Researcher: The target is uroporphyrinogen-III synthase from Lachnospiraceae, possibly a single domain of it.

Target sequence: MEVPAIATVPYMQQPGIRRALDQLEDYSWVVFTSQVGVRIFFEEMAENDVDVRRLSGVHLAVIGEGTRKALRERGILADLMPEVYEGEALAEALIRQGIRGKKILIPRAAKGNQMLVPMLEGAGAYVEDLPIYETVYRECQSIDLKEEFAGGRIDCVVFTSASTVDGFAAVTGGIDYKKVKAACIGRQTQERARQYGMQCYVAEKATIDSLVELTERIKEDEKETQKIKRM

Starting nanobody, numbered sequentially along the chain: QVQLQESGGGLVQAGGSLRLSCAASGSTFGIEAMGWYRQAPGKQREFVAISADDKTFYAGSVKGRFTISRDNAKNTVYLQMNSLEPEDTAVYYCNVWDYGFRYWGQGTQVTVSA

Here is the predicted structure of the unmutated complex.
């Protein structure tokens, strides 16, 4: 079956988030590695009646501009952002702030950069790495694609062949294809998606891992573009 | 659930060597990273070394003396500890990440006598 996959961001049930919110003032730093992490963390604060002023003694670090913008949209300025948007660079920037003996909360994806936590712990910090969401790839036939697009829940669509592009189009007739971000495994797939009017991106390698990395870059680039257009 | 089995600890004289191993089982997603931490009596647990894909990272106090390696077919991580010093005396814990969650071993005692 040649069916495209989509990237979605379902919430994970995380009892640790309530404990972290109960102890929020004990952290010296909260570190965000994605805009989704920011969104979910603040949604959990609101759901638990945790006032943003409880962060007044806590410094906030972000991995990059998309994440920084997510905080700014909530009226909060990040205290730290690395020059390079990578977990190792973020760890180095935090270490330069003097983190020995400090408590650090990292509310992030279940799958994230594996060097961030060890580097901070190696510098003497007490790190709570809190997985609060995951990115899930689903076959399109198991979901109502038109409803998901209307709800803004689809970040991009992953295509592994030109026929998966045709399959997507067959079930989504009537949507605005100019709003569809197509993460394509190769140039032939990209050309087919372009013929439908999609915003096309091609992976550096013809692998699923490369497609996953591409979807993350597309999400960061979209946030940058939206920021510029608003101004 | 990931289960971890550590081995290779013991008593060694200063300047000696030990090799620790840790085998992981129970993962269906593939273990992303494997590493070692240690805890000396009365001190906090501290990072020693990590292996993720083709990258390694070491604590400054062990760099050049310790070498981490993996056998991914066996989901096993090793720590070769050379030029051991009494300050290396600690319980050494295997630590792995499976789909972003951390799992810890029960620890293996390393004692370095003067």

Modeller: All structures and binding outcomes here are computed predictions, not measurements.

Researcher: The first candidate is Ala33Gln, in the binder's CDR1, where alanine rests against target Gln114. Is predicted binding tighter, looser or the same?

Modeller: Much looser, with no reliable pose. Glutamine may be hard to accommodate in these surroundings. The starting design remains the running best.

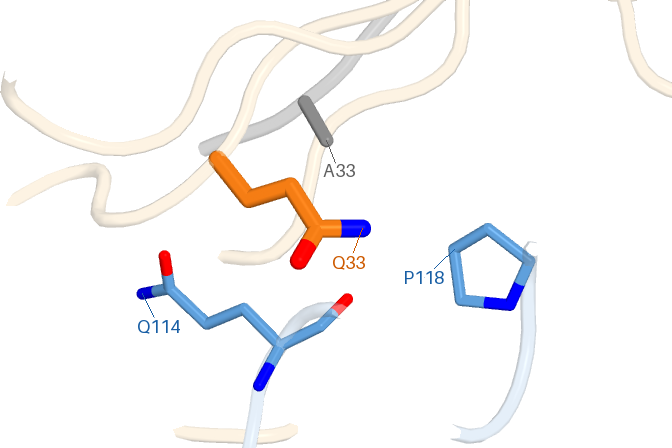
Ala33Gln near target Gln114 and Pro118, with the old side chain gray, the new one orange and target residues blue. The close-ups each come from a single predicted structure, whose polar contacts are dashed; a bond that most other predictions lack is treated as absent in the text.

Researcher: In CDR3, Tyr99 contacts target Ala110 and hydrogen-bonds to target Glu134. True or false: Tyr99Leu costs predicted binding.

Modeller: True, a great deal, and the binder finds no convincing placement. Leucine lacks both the ring and the hydroxyl, either of which could matter.

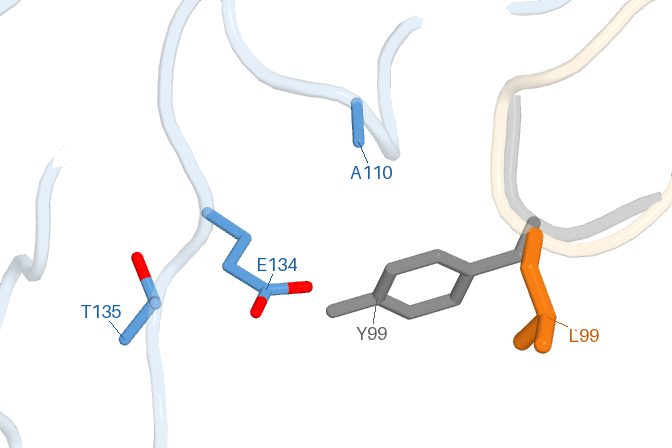
Tyr99Leu overlaid on the earlier pose, near target Ala110 and Glu134.

Researcher: How does Thr56Pro/Gly100Phe/Phe101Leu fare? CDR2's Thr56 grazes target Met115. In CDR3, Gly100 makes a backbone-to-backbone hydrogen bond with target Ala110, and Phe101 leans on target Met12.

Modeller: It is predicted to fare far worse, without a dependable pose. A bulky ring at 100 could obstruct the close backbone approach, but the three mutations can't be separated.

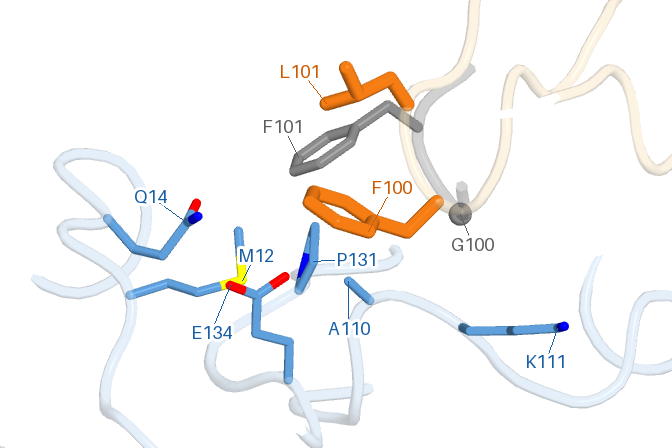
Gly100Phe/Phe101Leu overlaid on the earlier pose, near target Met12 and Ala110.

Researcher: Thr56Ser/Tyr99Arg/Phe101His alters the residues touching target Met115, Ala110, Glu134 and Met12. Does the binder attach better?

Modeller: No, less well in the prediction, and its placement is uncertain. Arginine could in principle pair with target Glu134, but making two aromatic positions more polar may sacrifice packing. The starting design stays.

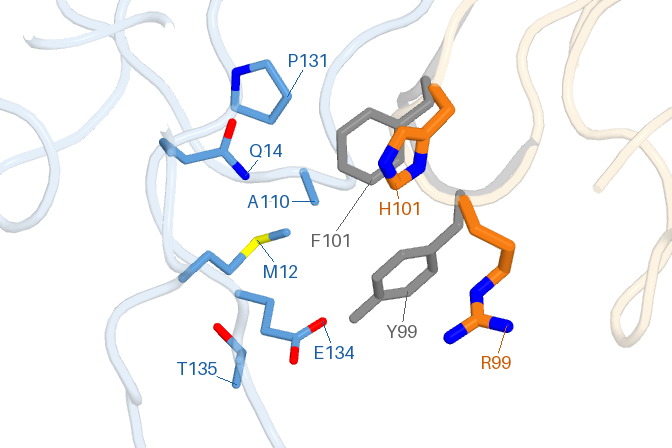
Tyr99Arg/Phe101His overlaid on the earlier pose, near target Met12, Ala110 and Glu134.

Researcher: Next is Ala33Gln/Ile50Phe/Lys55Arg. Ala33 meets target Gln114. In CDR2, Ile50 sits on target Met115 and Pro118, and Lys55 forms a salt bridge with target Glu88. Tighter, looser or the same?

Modeller: Tighter, as modelled, and this becomes the running best. Gln33 still meets target Gln114, Phe50 spans target Gln114, Met115 and Pro118, and Arg55 keeps the bridge while reaching target Met115. Elsewhere, binder Trp97 gains a hydrogen bond to target Asp129, and binder Glu32 stops packing against target Lys111. The broader ring plausibly covers this largely nonpolar patch better, though its effect isn't isolated. Ala33Gln, so costly alone, evidently depends on context.

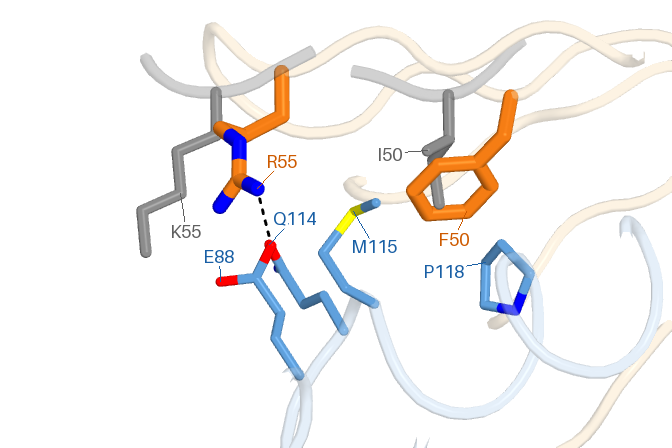
Ile50Phe/Lys55Arg with target Glu88, Gln114, Met115 and Pro118.

Researcher: CDR2's Ala52 lies against target Gln114, Arg55 engages target Glu88 and Met115, and Gly100 bonds to target Ala110. True or false: Ala52Ser/Arg55Lys/Gly100Asp costs binding.

Modeller: True, the predicted loss is large, and no trustworthy pose emerges. Lysine has already bridged to target Glu88, so suspicion falls more on serine or on an aspartate crowding the backbone contact.

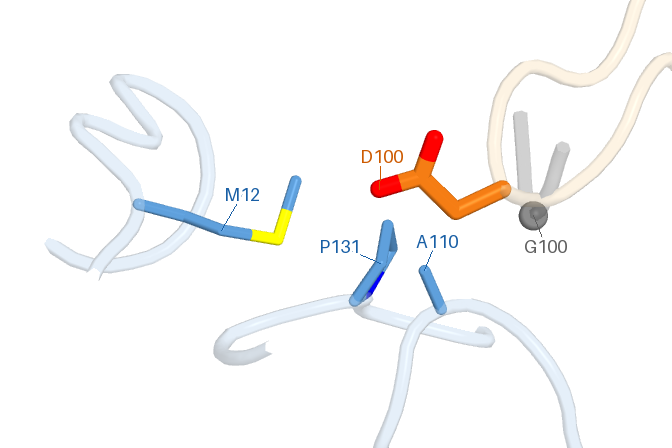
Gly100Asp overlaid on the earlier pose, near target Met12, Ala110 and Pro131.

Researcher: How does Gly100Met fare alone, at that same backbone bond to target Ala110?

Modeller: Far worse, by prediction, with no settled pose. This isolates position 100. Probably there is little room for a side chain, or the loop needs a backbone shape that glycine adopts most easily.

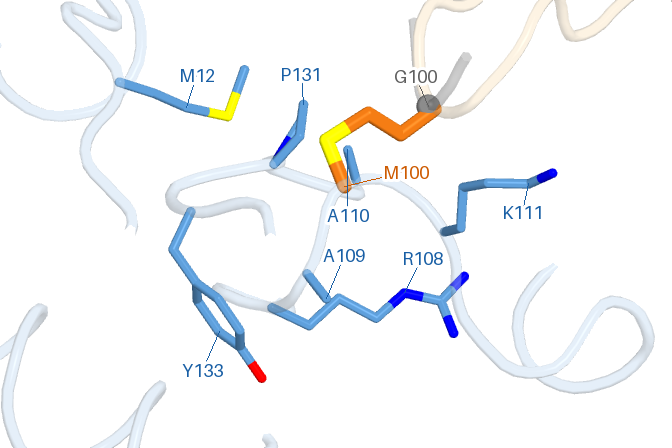
Gly100Met overlaid on the earlier pose, near target Ala110, Lys111 and Pro131.

Researcher: CDR1's Glu32 now only brushes target Lys111 and Gln114. After Glu32Asn, does the binder attach better?

Modeller: Yes, it is predicted to attach better, and the mutation joins the running best. Asn32 just grazes target Gln114, so the contacts don't explain the gain. A shorter, neutral side chain may simply sit more comfortably at this edge.

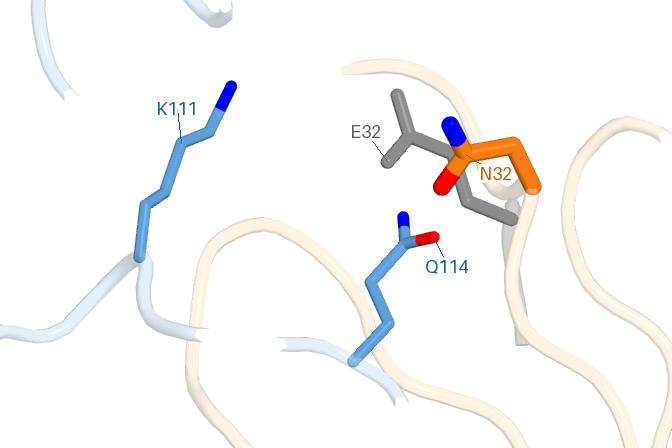
Glu32Asn with target Lys111 and Gln114.

Researcher: What is the verdict on Phe50His/Arg55Asn/Trp97Met? Phe50 covers target Met115 and Pro118, Arg55 pairs with target Glu88, and CDR3's Trp97 rests on target Val117.

Modeller: Much looser in the model, with no credible pose. Asparagine can't form the salt bridge, histidine is more polar than phenylalanine, and methionine offers less surface than tryptophan. Any of these could contribute.

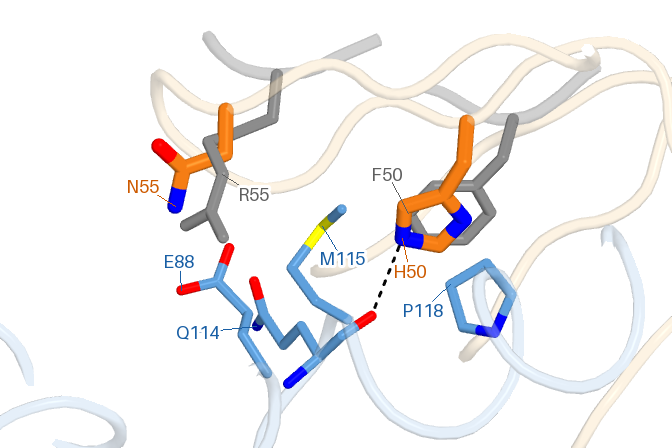
Phe50His/Arg55Asn with target Glu88, Gln114, Met115 and Pro118.

Researcher: CDR2's Phe57 lies across target Met115, Pro118 and Met119. True or false: Phe57Trp costs binding.

Modeller: False; predicted binding is about unchanged. Tryptophan touches the same three residues, and binder Ala52 settles against target Gln114. The patch seems to accept a larger ring without rewarding it, so Phe57 stays.

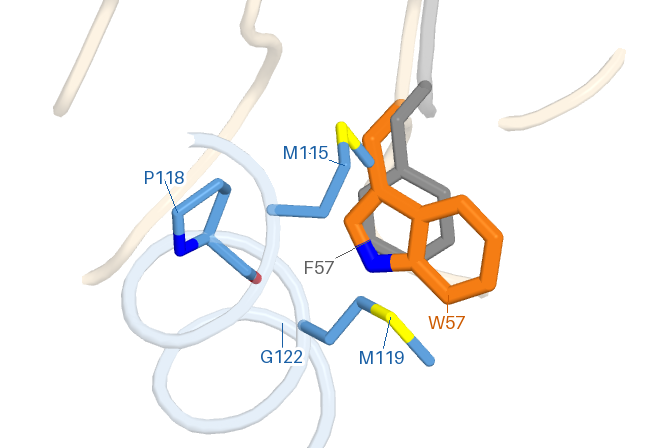
Phe57Trp with target Met115, Pro118 and Met119.

Researcher: How does Ala52Gly/Arg55Lys/Asp98Leu fare? Ala52 lightly touches target Gln114, Arg55 engages target Glu88 and Met115, and CDR3's Asp98 has no lasting target contact.

Modeller: It is predicted to fare better, and all three mutations carry forward. Their own contacts hardly change, but their neighbors' do. Binder Asp53 now packs against target Gln114 and makes a backbone hydrogen bond to it, while binder Tyr99 gains a backbone hydrogen bond to target Tyr11. The loops may be settling differently, though no single mutation can take the credit.

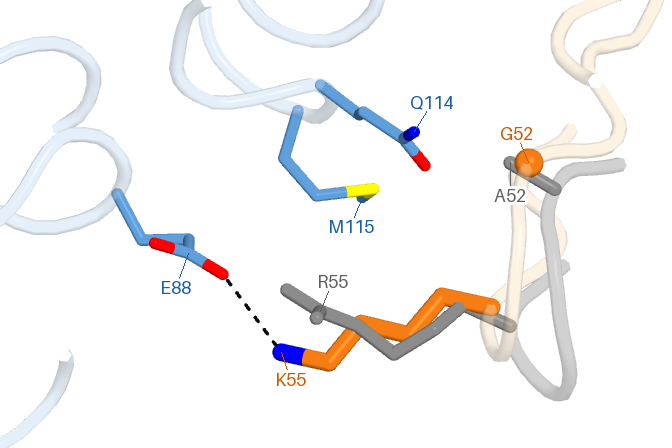
Ala52Gly/Arg55Lys with target Glu88, Gln114 and Met115.

Researcher: Lys55 now bridges to target Glu88 and touches target Met115. Does Lys55Arg make the binder attach better?

Modeller: No, about as before in the prediction, so lysine stays. Arginine makes the same contacts, and either long, positive side chain seems to serve. That suggests the preceding gain comes from Ala52Gly, Asp98Leu or both.

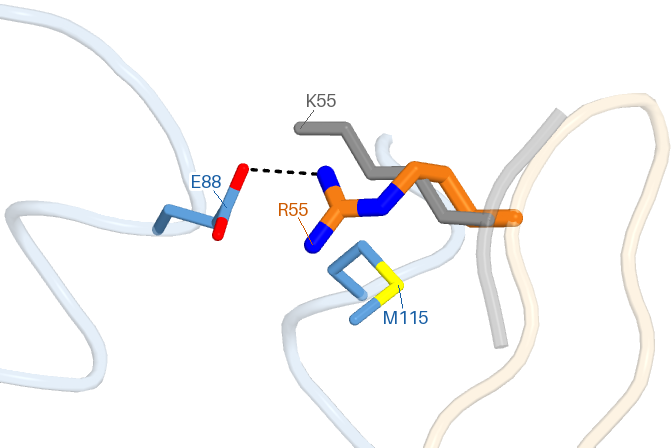
Lys55Arg with target Glu88 and Met115.

Researcher: Consider Phe50Val/Tyr99Trp/Gly100Trp. Phe50 spans target Gln114, Met115 and Pro118, while Tyr99 and Gly100 make backbone bonds to target Tyr11 and Ala110, respectively. Tighter, looser or the same?

Modeller: Predicted binding is far looser, and the pose is unresolved. Valine would cover less of the helix, and two tryptophans may crowd CDR3. Replacing Gly100 could be enough by itself, given the methionine result.

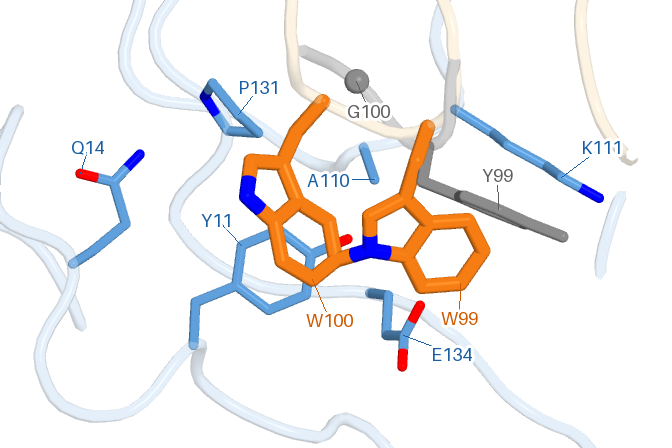
Tyr99Trp/Gly100Trp overlaid on the earlier pose, near target Tyr11, Ala110 and Lys111.

Researcher: Phe57 still covers target Met115, Pro118 and Met119. True or false: Phe57Leu costs binding.

Modeller: False; modelled binding is retained. Leucine reaches all three, and binder Trp97 picks up a hydrogen bond to target Asp129. With three side chains performing alike, the position apparently needs hydrophobic surface more than a ring. The running best keeps Phe57.

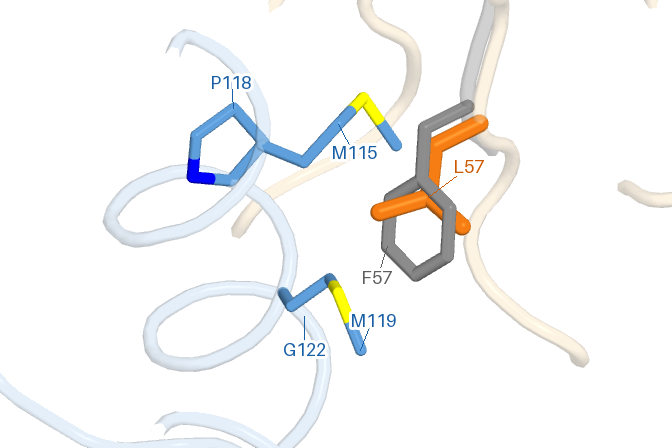
Phe57Leu with target Met115, Pro118 and Met119.

Researcher: Tyr99 has its backbone hydrogen bond to target Tyr11. How does Tyr99Ile fare?

Modeller: It is predicted to fare worse, so tyrosine stays. Ile99 loses that bond and only skims target Tyr11 and Ala110. Since leucine also does poorly, tyrosine may help position the loop in a way these aliphatic side chains don't.

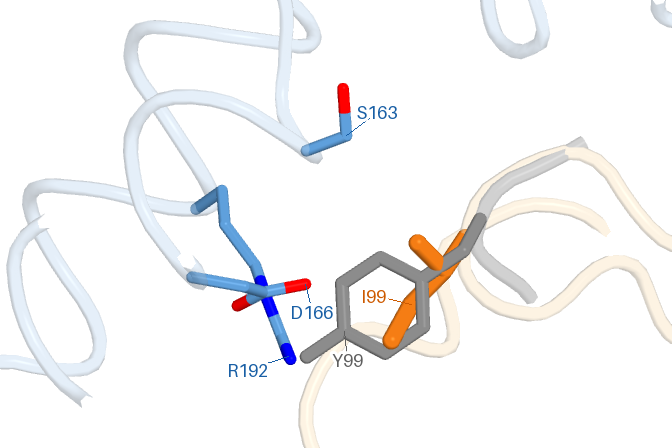
Tyr99Ile with the old binder overlaid on the new pose, showing target Ser163, Asp166 and Arg192.

Researcher: In CDR3, Tyr99 and Gly100 bond to target Tyr11 and Ala110, and Arg102 forms a salt bridge with target Glu121. After Tyr99Asn/Gly100Asp/Arg102Met, does the binder attach better?

Modeller: No, it is predicted to attach far less well, with no reliable placement. Methionine can't keep the salt bridge, and the other mutations strike positions already seen to be sensitive, so the cost of losing Arg102 is unknown.

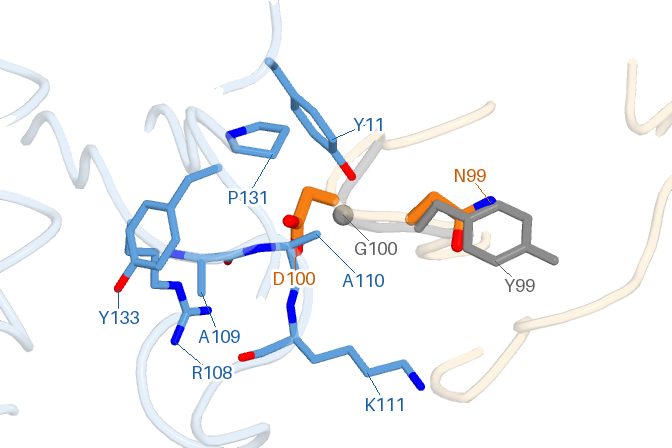
Tyr99Asn/Gly100Asp overlaid on the earlier pose, near target Tyr11, Ala110 and Lys111.

Researcher: Which design is best overall?

Modeller: The one carrying Glu32Asn/Ala33Gln/Ile50Phe/Ala52Gly/Asp98Leu, with position 55 back at lysine. Its predicted binding is far better than the starting design's, though the modelled interface is only moderately certain.

Its sequence: QVQLQESGGGLVQAGGSLRLSCAASGSTFGINQMGWYRQAPGKQREFVAFSGDDKTFYAGSVKGRFTISRDNAKNTVYLQMNSLEPEDTAVYYCNVWLYGFRYWGQGTQVTVSA

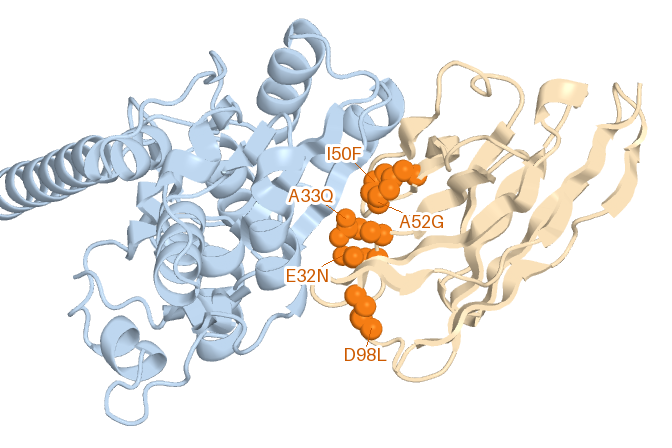
The whole final complex, with the target pale blue, the binder pale orange and side chains that differ from the start as orange spheres.

Researcher: What does this target want from a binder?

Modeller: The predictions favor hydrophobic cover over target Met115, Pro118 and Met119, supplied by binder Phe47, Phe50 and Phe57, with leucine or tryptophan also acceptable at 57. Around that patch they favor polar partners: lysine or arginine at 55 for target Glu88, Gln33 and Asp53 for target Gln114, and Tyr37 and Arg102 for target Glu121. Framework residues Tyr37 and Phe47, like Asp53, go unvaried, so their roles rest on modelled contacts alone.

In CDR3, the predictions favor Tyr99 and Gly100 for the backbone bonds to target Tyr11 and Ala110, with Phe101 against target Tyr11, Gln14 and Pro131. At the edge, they prefer asparagine to glutamate at 32. They argue against any side chain at 100, against replacing Tyr99, and against introducing Gln33 alone. More tentatively, since these mutations come only in combinations, they discourage a small or polar residue at 50 and losing the positive charge at 55.